Interviewer: The target is single-stranded DNA-binding protein from Sutterella.

Target sequence: MASLNKVIILGNLGADPDIRESNGNAYGVIRVATSRRYKNRDGEATTETQWHSIAVYGRTAELAQQYLKKGSSALFEGRLRTRKYKDHEGFDRTVTEIVCESMQFVGSGKKKSEEQQETMDHLEEDVPF

Starting binder: GREEIDEAAAMLLYDLDHGAEDYEESVEDVLEFPDLELDREDRDYLIEQLRGMREEFAEKGDEYMAEALEEVIEFVERYYPQ

In silico complex, binder last:
């Protein structure tokens, strides 16, 4: 049996997480931007930005609400999930969503006072080409 | 463990809050991940979480969500009758 359904997103939040709760169970959506920089055919530096909606549940949703805000960086690992729903006009629709399975804070590590960030991390975030 | 069951309950509520109207499909989809094998205690815990949600929506006067959660509970009972 060979199959894989994996999504990995490292990016920045475009808004505070939209987290809701009922009977102690949290859930919500995080909007995350990813960008890649490259040189186009004319040699010009170009940035492509994509937006992702990531569904979060349970402990992950609680942590997102507590620690993430607009502009925060985070790494999300999850999977694609397709479900059916009925829109406001009563039409049947299909949506494919990213379901978060794990989340890691980026740049907020347990480093007490920033002794100094690893220069390698900064260089790797810089996409020069 | 209980954290996975809490997440399943949250996923079901998320689906209902985002327009799901095929409750059996939602239950099947959420509970088939990843072969969540519920013993009787875990099944009862899931149902308890869903009933708590239903009660909260009923108290708010959200009859649609309360009725949807009741149907979801019935499908969970069918999937794990023990």
């Amino acid at each position: 049996m060979a199959s894989l359904n994996k999504v990995i997103i490292l990016g920045n939040l475009g808004a505070d997480p939209d987290i809701r709760e009922s009977n102690g169970n949290a859930y919500g959506v995080i909007r995350v931007a990813t960008s890649r920089r490259y040189k186009n055919r004319d040699g010009e530096a170009t940035t492509e930005t994509q937006w992702h909606s990531i569904a979060v549940y349970g402990r992950t949703a609680e942590l997102a609400q507590q620690y993430l805000k607009k502009g925060s960086s985070a790494l999300f690992e999850g999977r694609l999930r397709t479900r059916k729903y009925k829109d406001h006009e009563g039409f049947d629709r299909t949506v494919t969503e990213i379901v978060c399975e794990s989340m890691q804070f980026v740049g907020s590590g347990k480093k007490k006072s920033e002794e100094q960030q690893e220069t390698m991390d900064h260089l790797e975030e810089d996409v020069p080409f | 463990g209980r954290e996975e069951i809490d997440e399943a309950a949250a996923m079901l509520l998320y689906d209902l809050d985002h327009g799901a109207e095929d409750y059996e499909e939602s239950v099947e989809d959420v509970l088939e991940f990843p072969d969540l094998e519920l013993d009787r205690e875990d099944r009862d815990y899931l149902i308890e979480q869903l009933r708590g949600m239903r009660e909260e929506f009923a108290e708010k006067g959200d009859e649609y969500m309360a009725e949807a959660l009741e149907e979801v509970i019935e499908f969970v009972e069918r999937y794990y009758p023990q």

Every structure and binding outcome here is predicted, not measured.

Does swapping the binder's methionine 53 to serine gain or lose affinity?

Designer: Met53, in helix 3, rests against the target's Ser22 and Asn25. The variant gains predicted affinity and becomes the parent for further swaps. Ser53 hydrogen-bonds to Ser22, so a small hydroxyl group probably suits this polar patch.

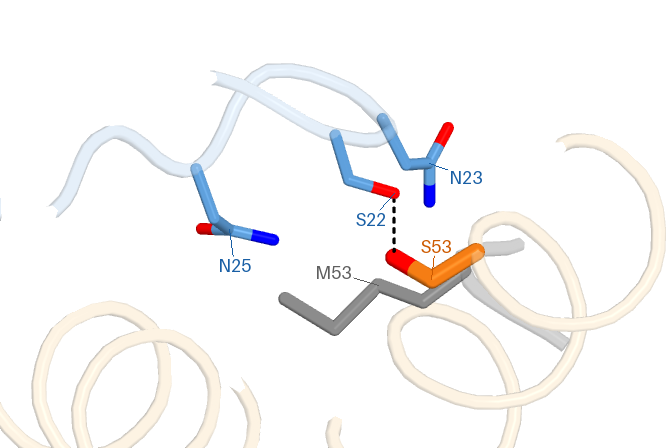
Methionine 53 to serine, with the old side chain gray, the new one orange, and target Ser22, Asn23 and Asn25 blue. Only one of the repeated predictions is pictured each time, with dashes for its possible hydrogen bonds; the text follows the consensus of the predictions, so the two can differ.

Interviewer: Should glutamate 7 to tyrosine go into affinity maturation?

Designer: Glu7, in helix 1, only grazes target Tyr57. The swap is optional: predicted binding is about the same, so the parent stays. The new ring lies against Tyr57, apparently to little benefit.

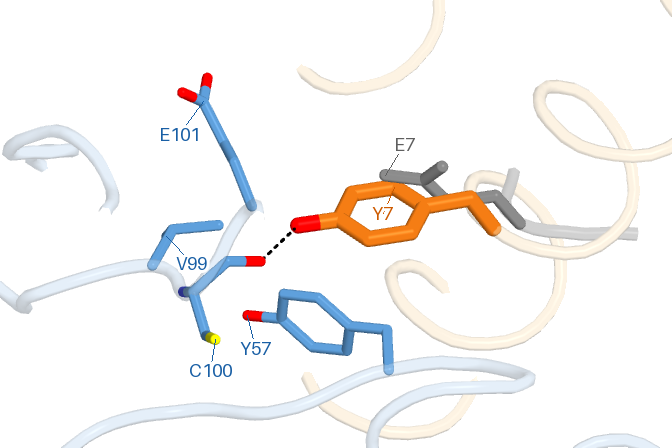
Glutamate 7 to tyrosine, with target Tyr57, Val99 and Cys100.

Interviewer: What do glutamate 4 to arginine and aspartate 6 to asparagine do to the strength of the complex?

Designer: In helix 1, Glu4 has no lasting target contact and Asp6 brushes target Asn25. The pair strengthens the modelled complex, and both are kept. The contacts are unchanged and don't explain the gain.

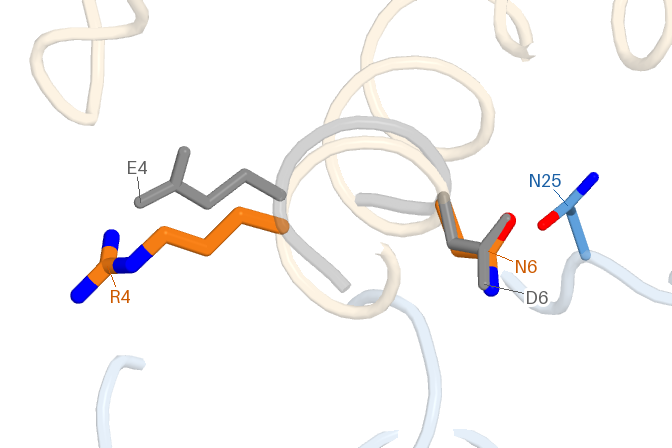
Glutamate 4 to arginine and aspartate 6 to asparagine, with target Asn25.

Interviewer: Does glutamate 28 to valine gain or lose affinity?

Designer: Glu28, in helix 2, has no steady partner on the target. Predicted affinity is conserved, and the parent stays. Valine finds no partner either.

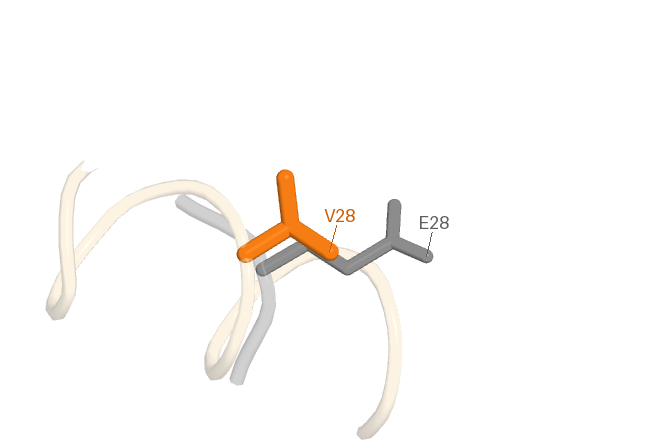
Glutamate 28 to valine, with no target residue near enough to draw.

Interviewer: Should alanine 10 to leucine and tyrosine 14 to leucine go forward?

Designer: Both sit in helix 1. Ala10 touches target Tyr57, while Tyr14 lies across the target's Tyr27, Gly28, Val29, Ala55 and Tyr57 and hydrogen-bonds to its Glu97. No, the pair is predicted to undermine binding. Leu10 adds contacts with target Asn25 and Tyr27, but Leu14 covers less surface and cannot bond to Glu97. Losing the ring and hydroxyl may be the cost, though neither swap is isolated.

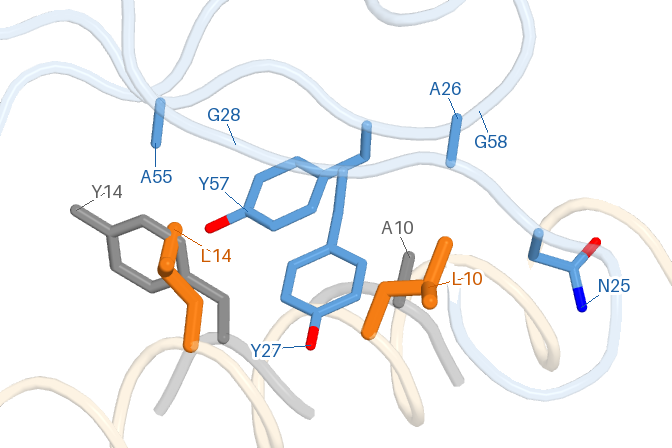
Alanine 10 to leucine and tyrosine 14 to leucine, with target Asn25, Tyr27, Ala55 and Tyr57.

Interviewer: What does proline 34 to leucine do to the complex?

Designer: Pro34, in helix 2, makes no steady target contact. The swap strengthens the predicted complex and joins the parent. Leu34 makes none either, but its neighbor Phe33 gains a backbone hydrogen bond to target Arg79 and contacts with target Arg81 and Val99. Removing the rigid proline may let that backbone settle closer.

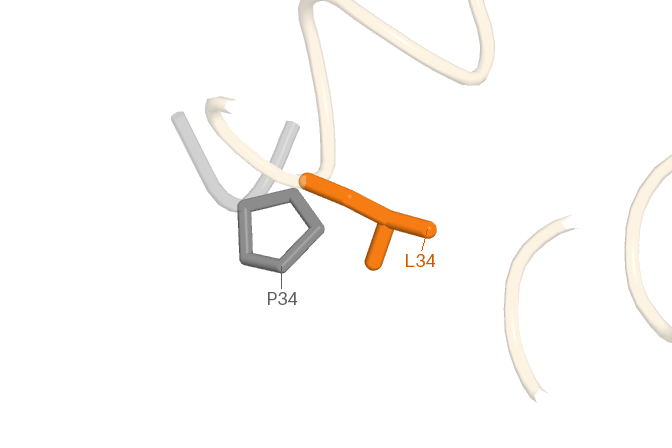
Proline 34 to leucine, with no target residue close enough to show.

Interviewer: Does aspartate 17 to tyrosine gain or lose affinity?

Designer: Asp17, in helix 1, forms a salt bridge with target Arg20. Computed affinity holds level, so the parent keeps aspartate. Tyrosine leans on Arg20 and hydrogen-bonds to it, plausibly an even trade.

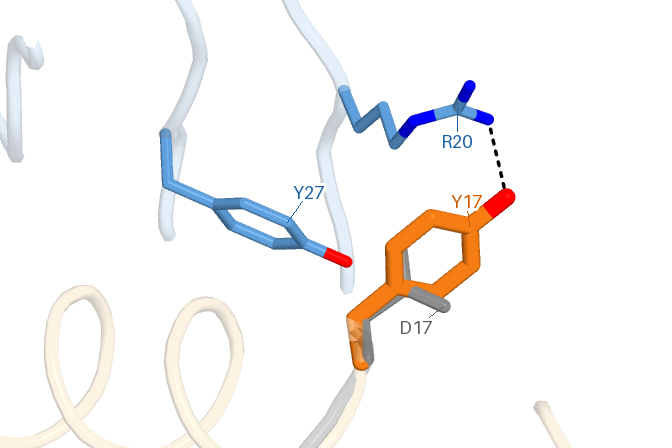
Aspartate 17 to tyrosine, with target Arg20 and Tyr27.

Interviewer: Does serine 53 to glycine belong in the maturation round?

Designer: Ser53 hydrogen-bonds to target Ser22. No, glycine is expected to undermine binding. It only skims target Ser22 and Asn23, and the binder's Glu56 also loses its bond to Ser22. Those lost bonds probably matter, and glycine may loosen the helix too.

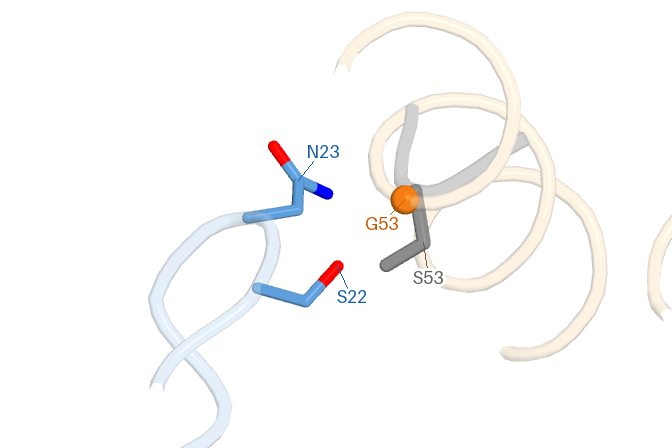
Serine 53 to glycine, with target Ser22 and Asn23.

Interviewer: How do tyrosine 14 to valine and glutamate 25 to alanine affect the complex?

Designer: Tyr14 spans the target's Tyr27, Val29, Tyr57 and Glu97, and Glu25, in helix 2, pairs with target Lys84. The swaps weaken the modelled complex and are dropped. Val14 reaches only Tyr27, and Ala25 loses the salt bridge. Either loss could be responsible.

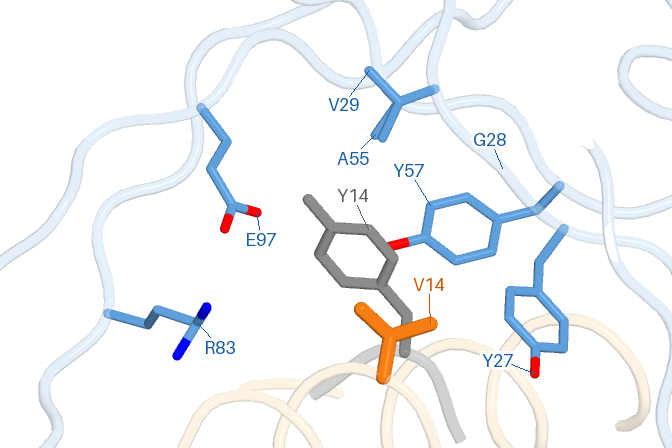
Tyrosine 14 to valine, with target Tyr27, Val29, Tyr57 and Glu97.

Interviewer: Does alanine 9 to threonine raise or lower affinity?

Designer: Ala9, in helix 1, just reaches target Asn25. Predicted affinity is conserved, and the parent stays. Threonine sits more snugly against Asn25, but that contact seems to add little.

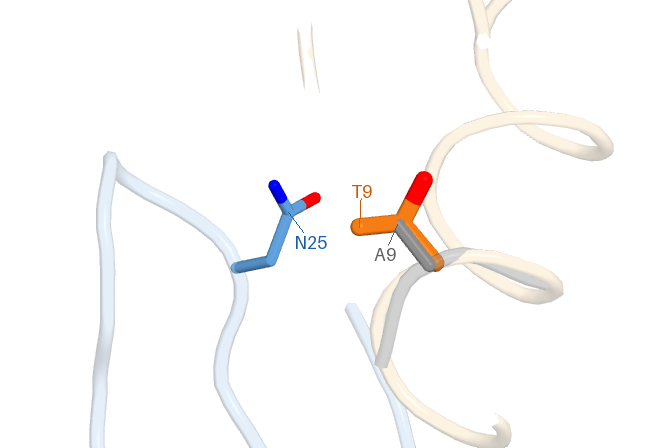
Alanine 9 to threonine, with target Asn25.

Interviewer: Should aspartate 15 to alanine and phenylalanine 33 to histidine be carried forward?

Designer: Asp15, in helix 1, forms salt bridges with target Arg81 and Arg83, and Phe33 rests on target Arg79, Arg81 and Val99. No, predicted binding suffers. Ala15 loses both bridges, while His33 gives up the Arg81 contact and the backbone bond to Arg79. Both swaps may loosen the hold on this arginine-rich patch.

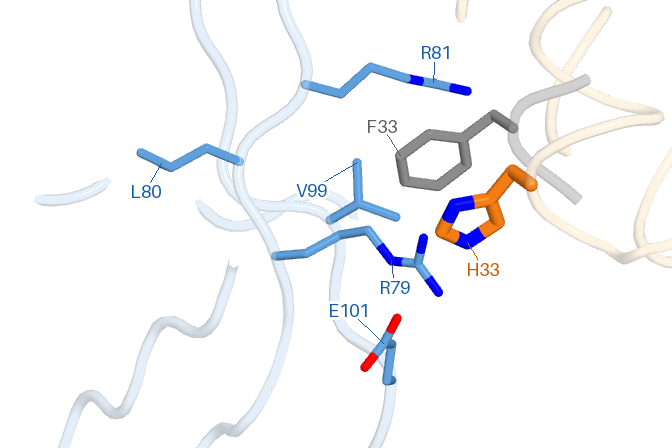
Phenylalanine 33 to histidine, with target Arg79, Arg81 and Val99.

Interviewer: What do glutamate 25 to glycine and glutamine 49 to histidine do to the complex?

Designer: Glu25 pairs with target Lys84, and Gln49, in helix 3, hydrogen-bonds to target Asn23 and Asn25. The predicted complex weakens, so neither is kept. His49 preserves those bonds, which points tentatively to the lost salt bridge or to glycine destabilizing helix 2.

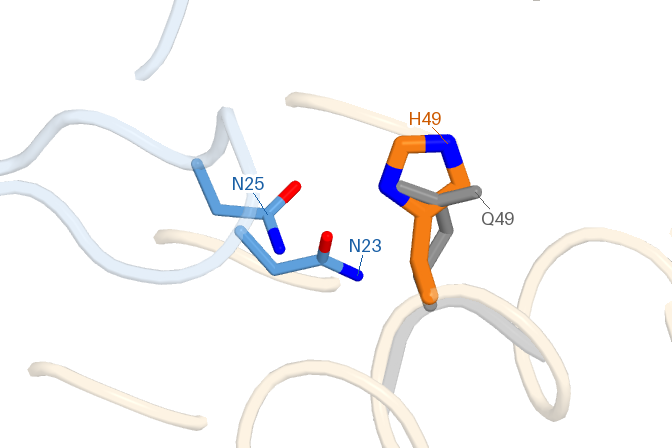
Glutamine 49 to histidine, with target Asn23 and Asn25.

Interviewer: Does aspartate 15 to isoleucine gain or lose affinity?

Designer: Asp15 bridges target Arg81 and Arg83. The variant loses predicted affinity and is set aside. Isoleucine touches Arg83 but cannot pair with either charge. With no other swap involved, this suggests the negative charge matters here.

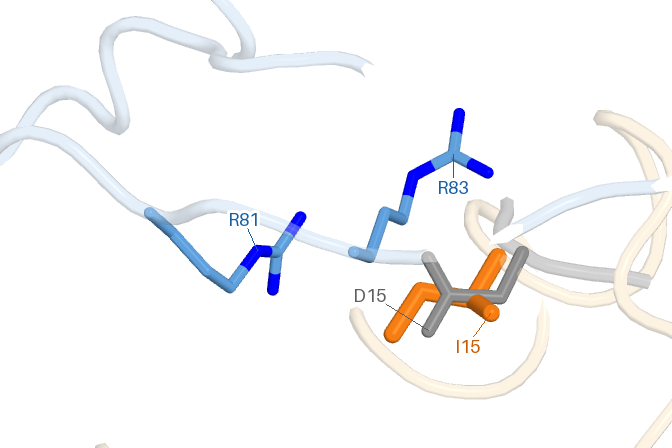
Aspartate 15 to isoleucine, with target Arg81 and Arg83.

Interviewer: Should glutamate 7 to tyrosine, together with aspartate 35 to alanine, go into maturation?

Designer: Glu7 still grazes target Tyr57, and Asp35, in a loop, has no steady target contact. Yes, the pair boosts predicted binding and joins the parent. Tyr7 lies against Tyr57 and now hydrogen-bonds to the backbone of target Cys100, while Ala35 stays out of contact. That bond may help, but tyrosine alone was neutral in an earlier parent, so neither swap can claim the credit.

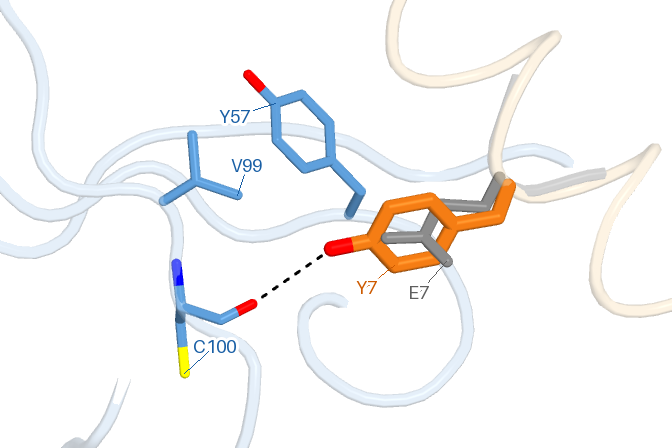
Glutamate 7 to tyrosine, with target Tyr57, Val99 and Cys100.

Interviewer: What do alanine 10 to valine and leucine 13 to phenylalanine do to the complex?

Designer: Ala10 touches target Tyr57, and Leu13, a turn along helix 1, touches target Tyr27. The swaps greatly weaken the modelled complex and are dropped. Val10 adds target Asn25 and Tyr27, and Phe13 adds target Ser22. Extra contacts don't explain such a loss, though the bulk may disturb a close fit.

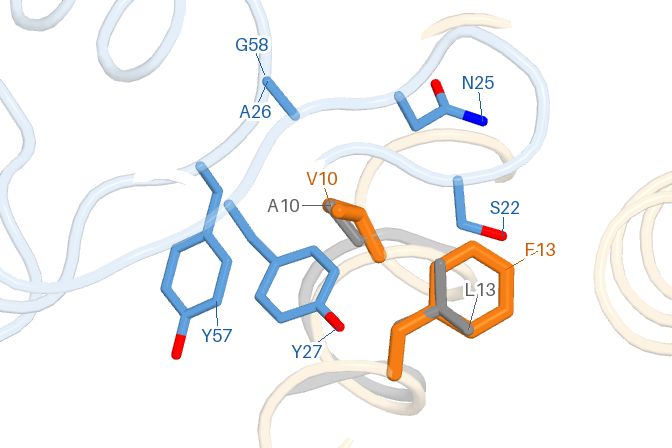
Alanine 10 to valine and leucine 13 to phenylalanine, with target Ser22, Asn25, Tyr27 and Tyr57.

Interviewer: Does methionine 11 to glutamate, with leucine 13 to glycine, gain or lose affinity?

Designer: Met11, in helix 1, lies against target Tyr57 and Arg81, and Leu13 against target Tyr27. Predicted affinity falls sharply, and the parent stays. Glu11 gains a salt bridge to Arg81, but Gly13 hardly reaches Tyr27. Lost hydrophobic packing or a floppier helix may outweigh the new bridge.

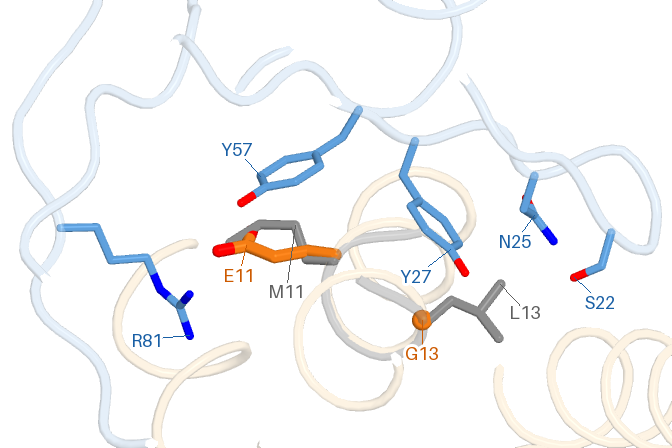
Methionine 11 to glutamate and leucine 13 to glycine, with target Tyr27, Tyr57 and Arg81.

Interviewer: Should leucine 13 to valine go forward?

Designer: Leu13 rests on target Tyr27. No, valine is predicted to undermine binding. It still touches Tyr27, but the binder's Tyr14 loses target Ala55, and its Glu56 and Phe57 lose interactions with target Ser22. A shorter, beta-branched side chain may seat the helix differently.

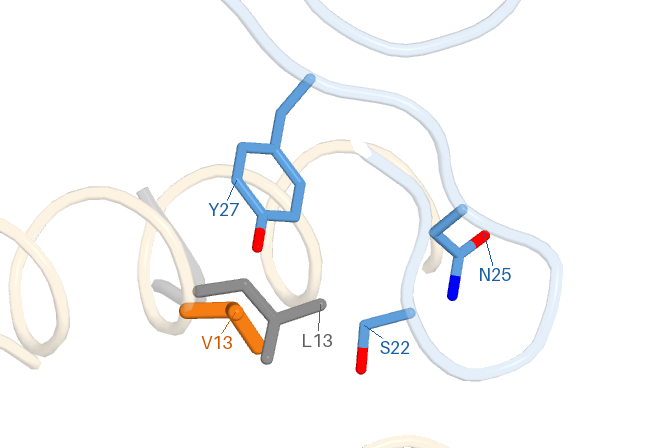
Leucine 13 to valine, with target Ser22, Asn25 and Tyr27.

Interviewer: Which design comes out best overall?

Designer: The one combining glutamate 4 to arginine, aspartate 6 to asparagine, glutamate 7 to tyrosine, proline 34 to leucine, aspartate 35 to alanine and methionine 53 to serine. It is predicted to bind far better than the start, with a confidently modelled interface.

Its sequence: GRERINYAAAMLLYDLDHGAEDYEESVEDVLEFLALELDREDRDYLIEQLRGSREEFAEKGDEYMAEALEEVIEFVERYYPQ

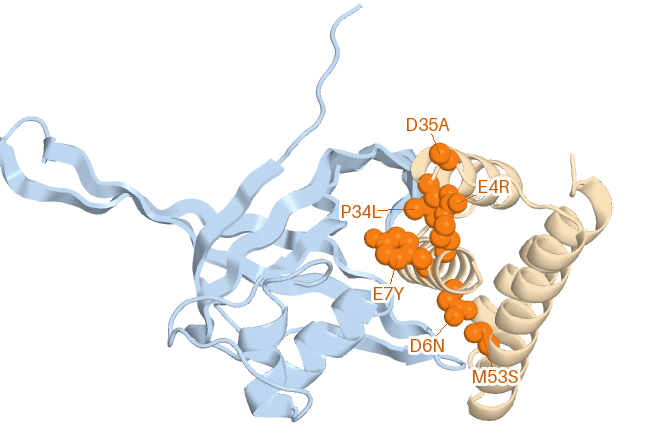
The final complex, with the target pale blue, the binder pale orange and the changed side chains as orange spheres.

Interviewer: What does this target want from a binder?

Designer: The predictions favor a helix 1 that fits closely over the target's Tyr27 and Tyr57, using a small Ala10, hydrophobic Met11 and Leu13, and Tyr14, whose hydroxyl can reach target Glu97. Tyr7 extends that face. They favor acids opposite the target's basic residues, most clearly Asp15 against Arg81 and Arg83, and probably Glu25 against Lys84, while position 17 accepts tyrosine too. They also favor Phe33 followed by leucine rather than proline, and hydrogen-bonding residues at 49, 53 and 56 facing the target's Ser22, Asn23 and Asn25.

They disfavor glycine in the contacting helices, removing the charge at 15, shrinking 14, and resizing 13 or enlarging 10, though much of that evidence comes from paired swaps. Added contacts alone do not ensure better predicted binding.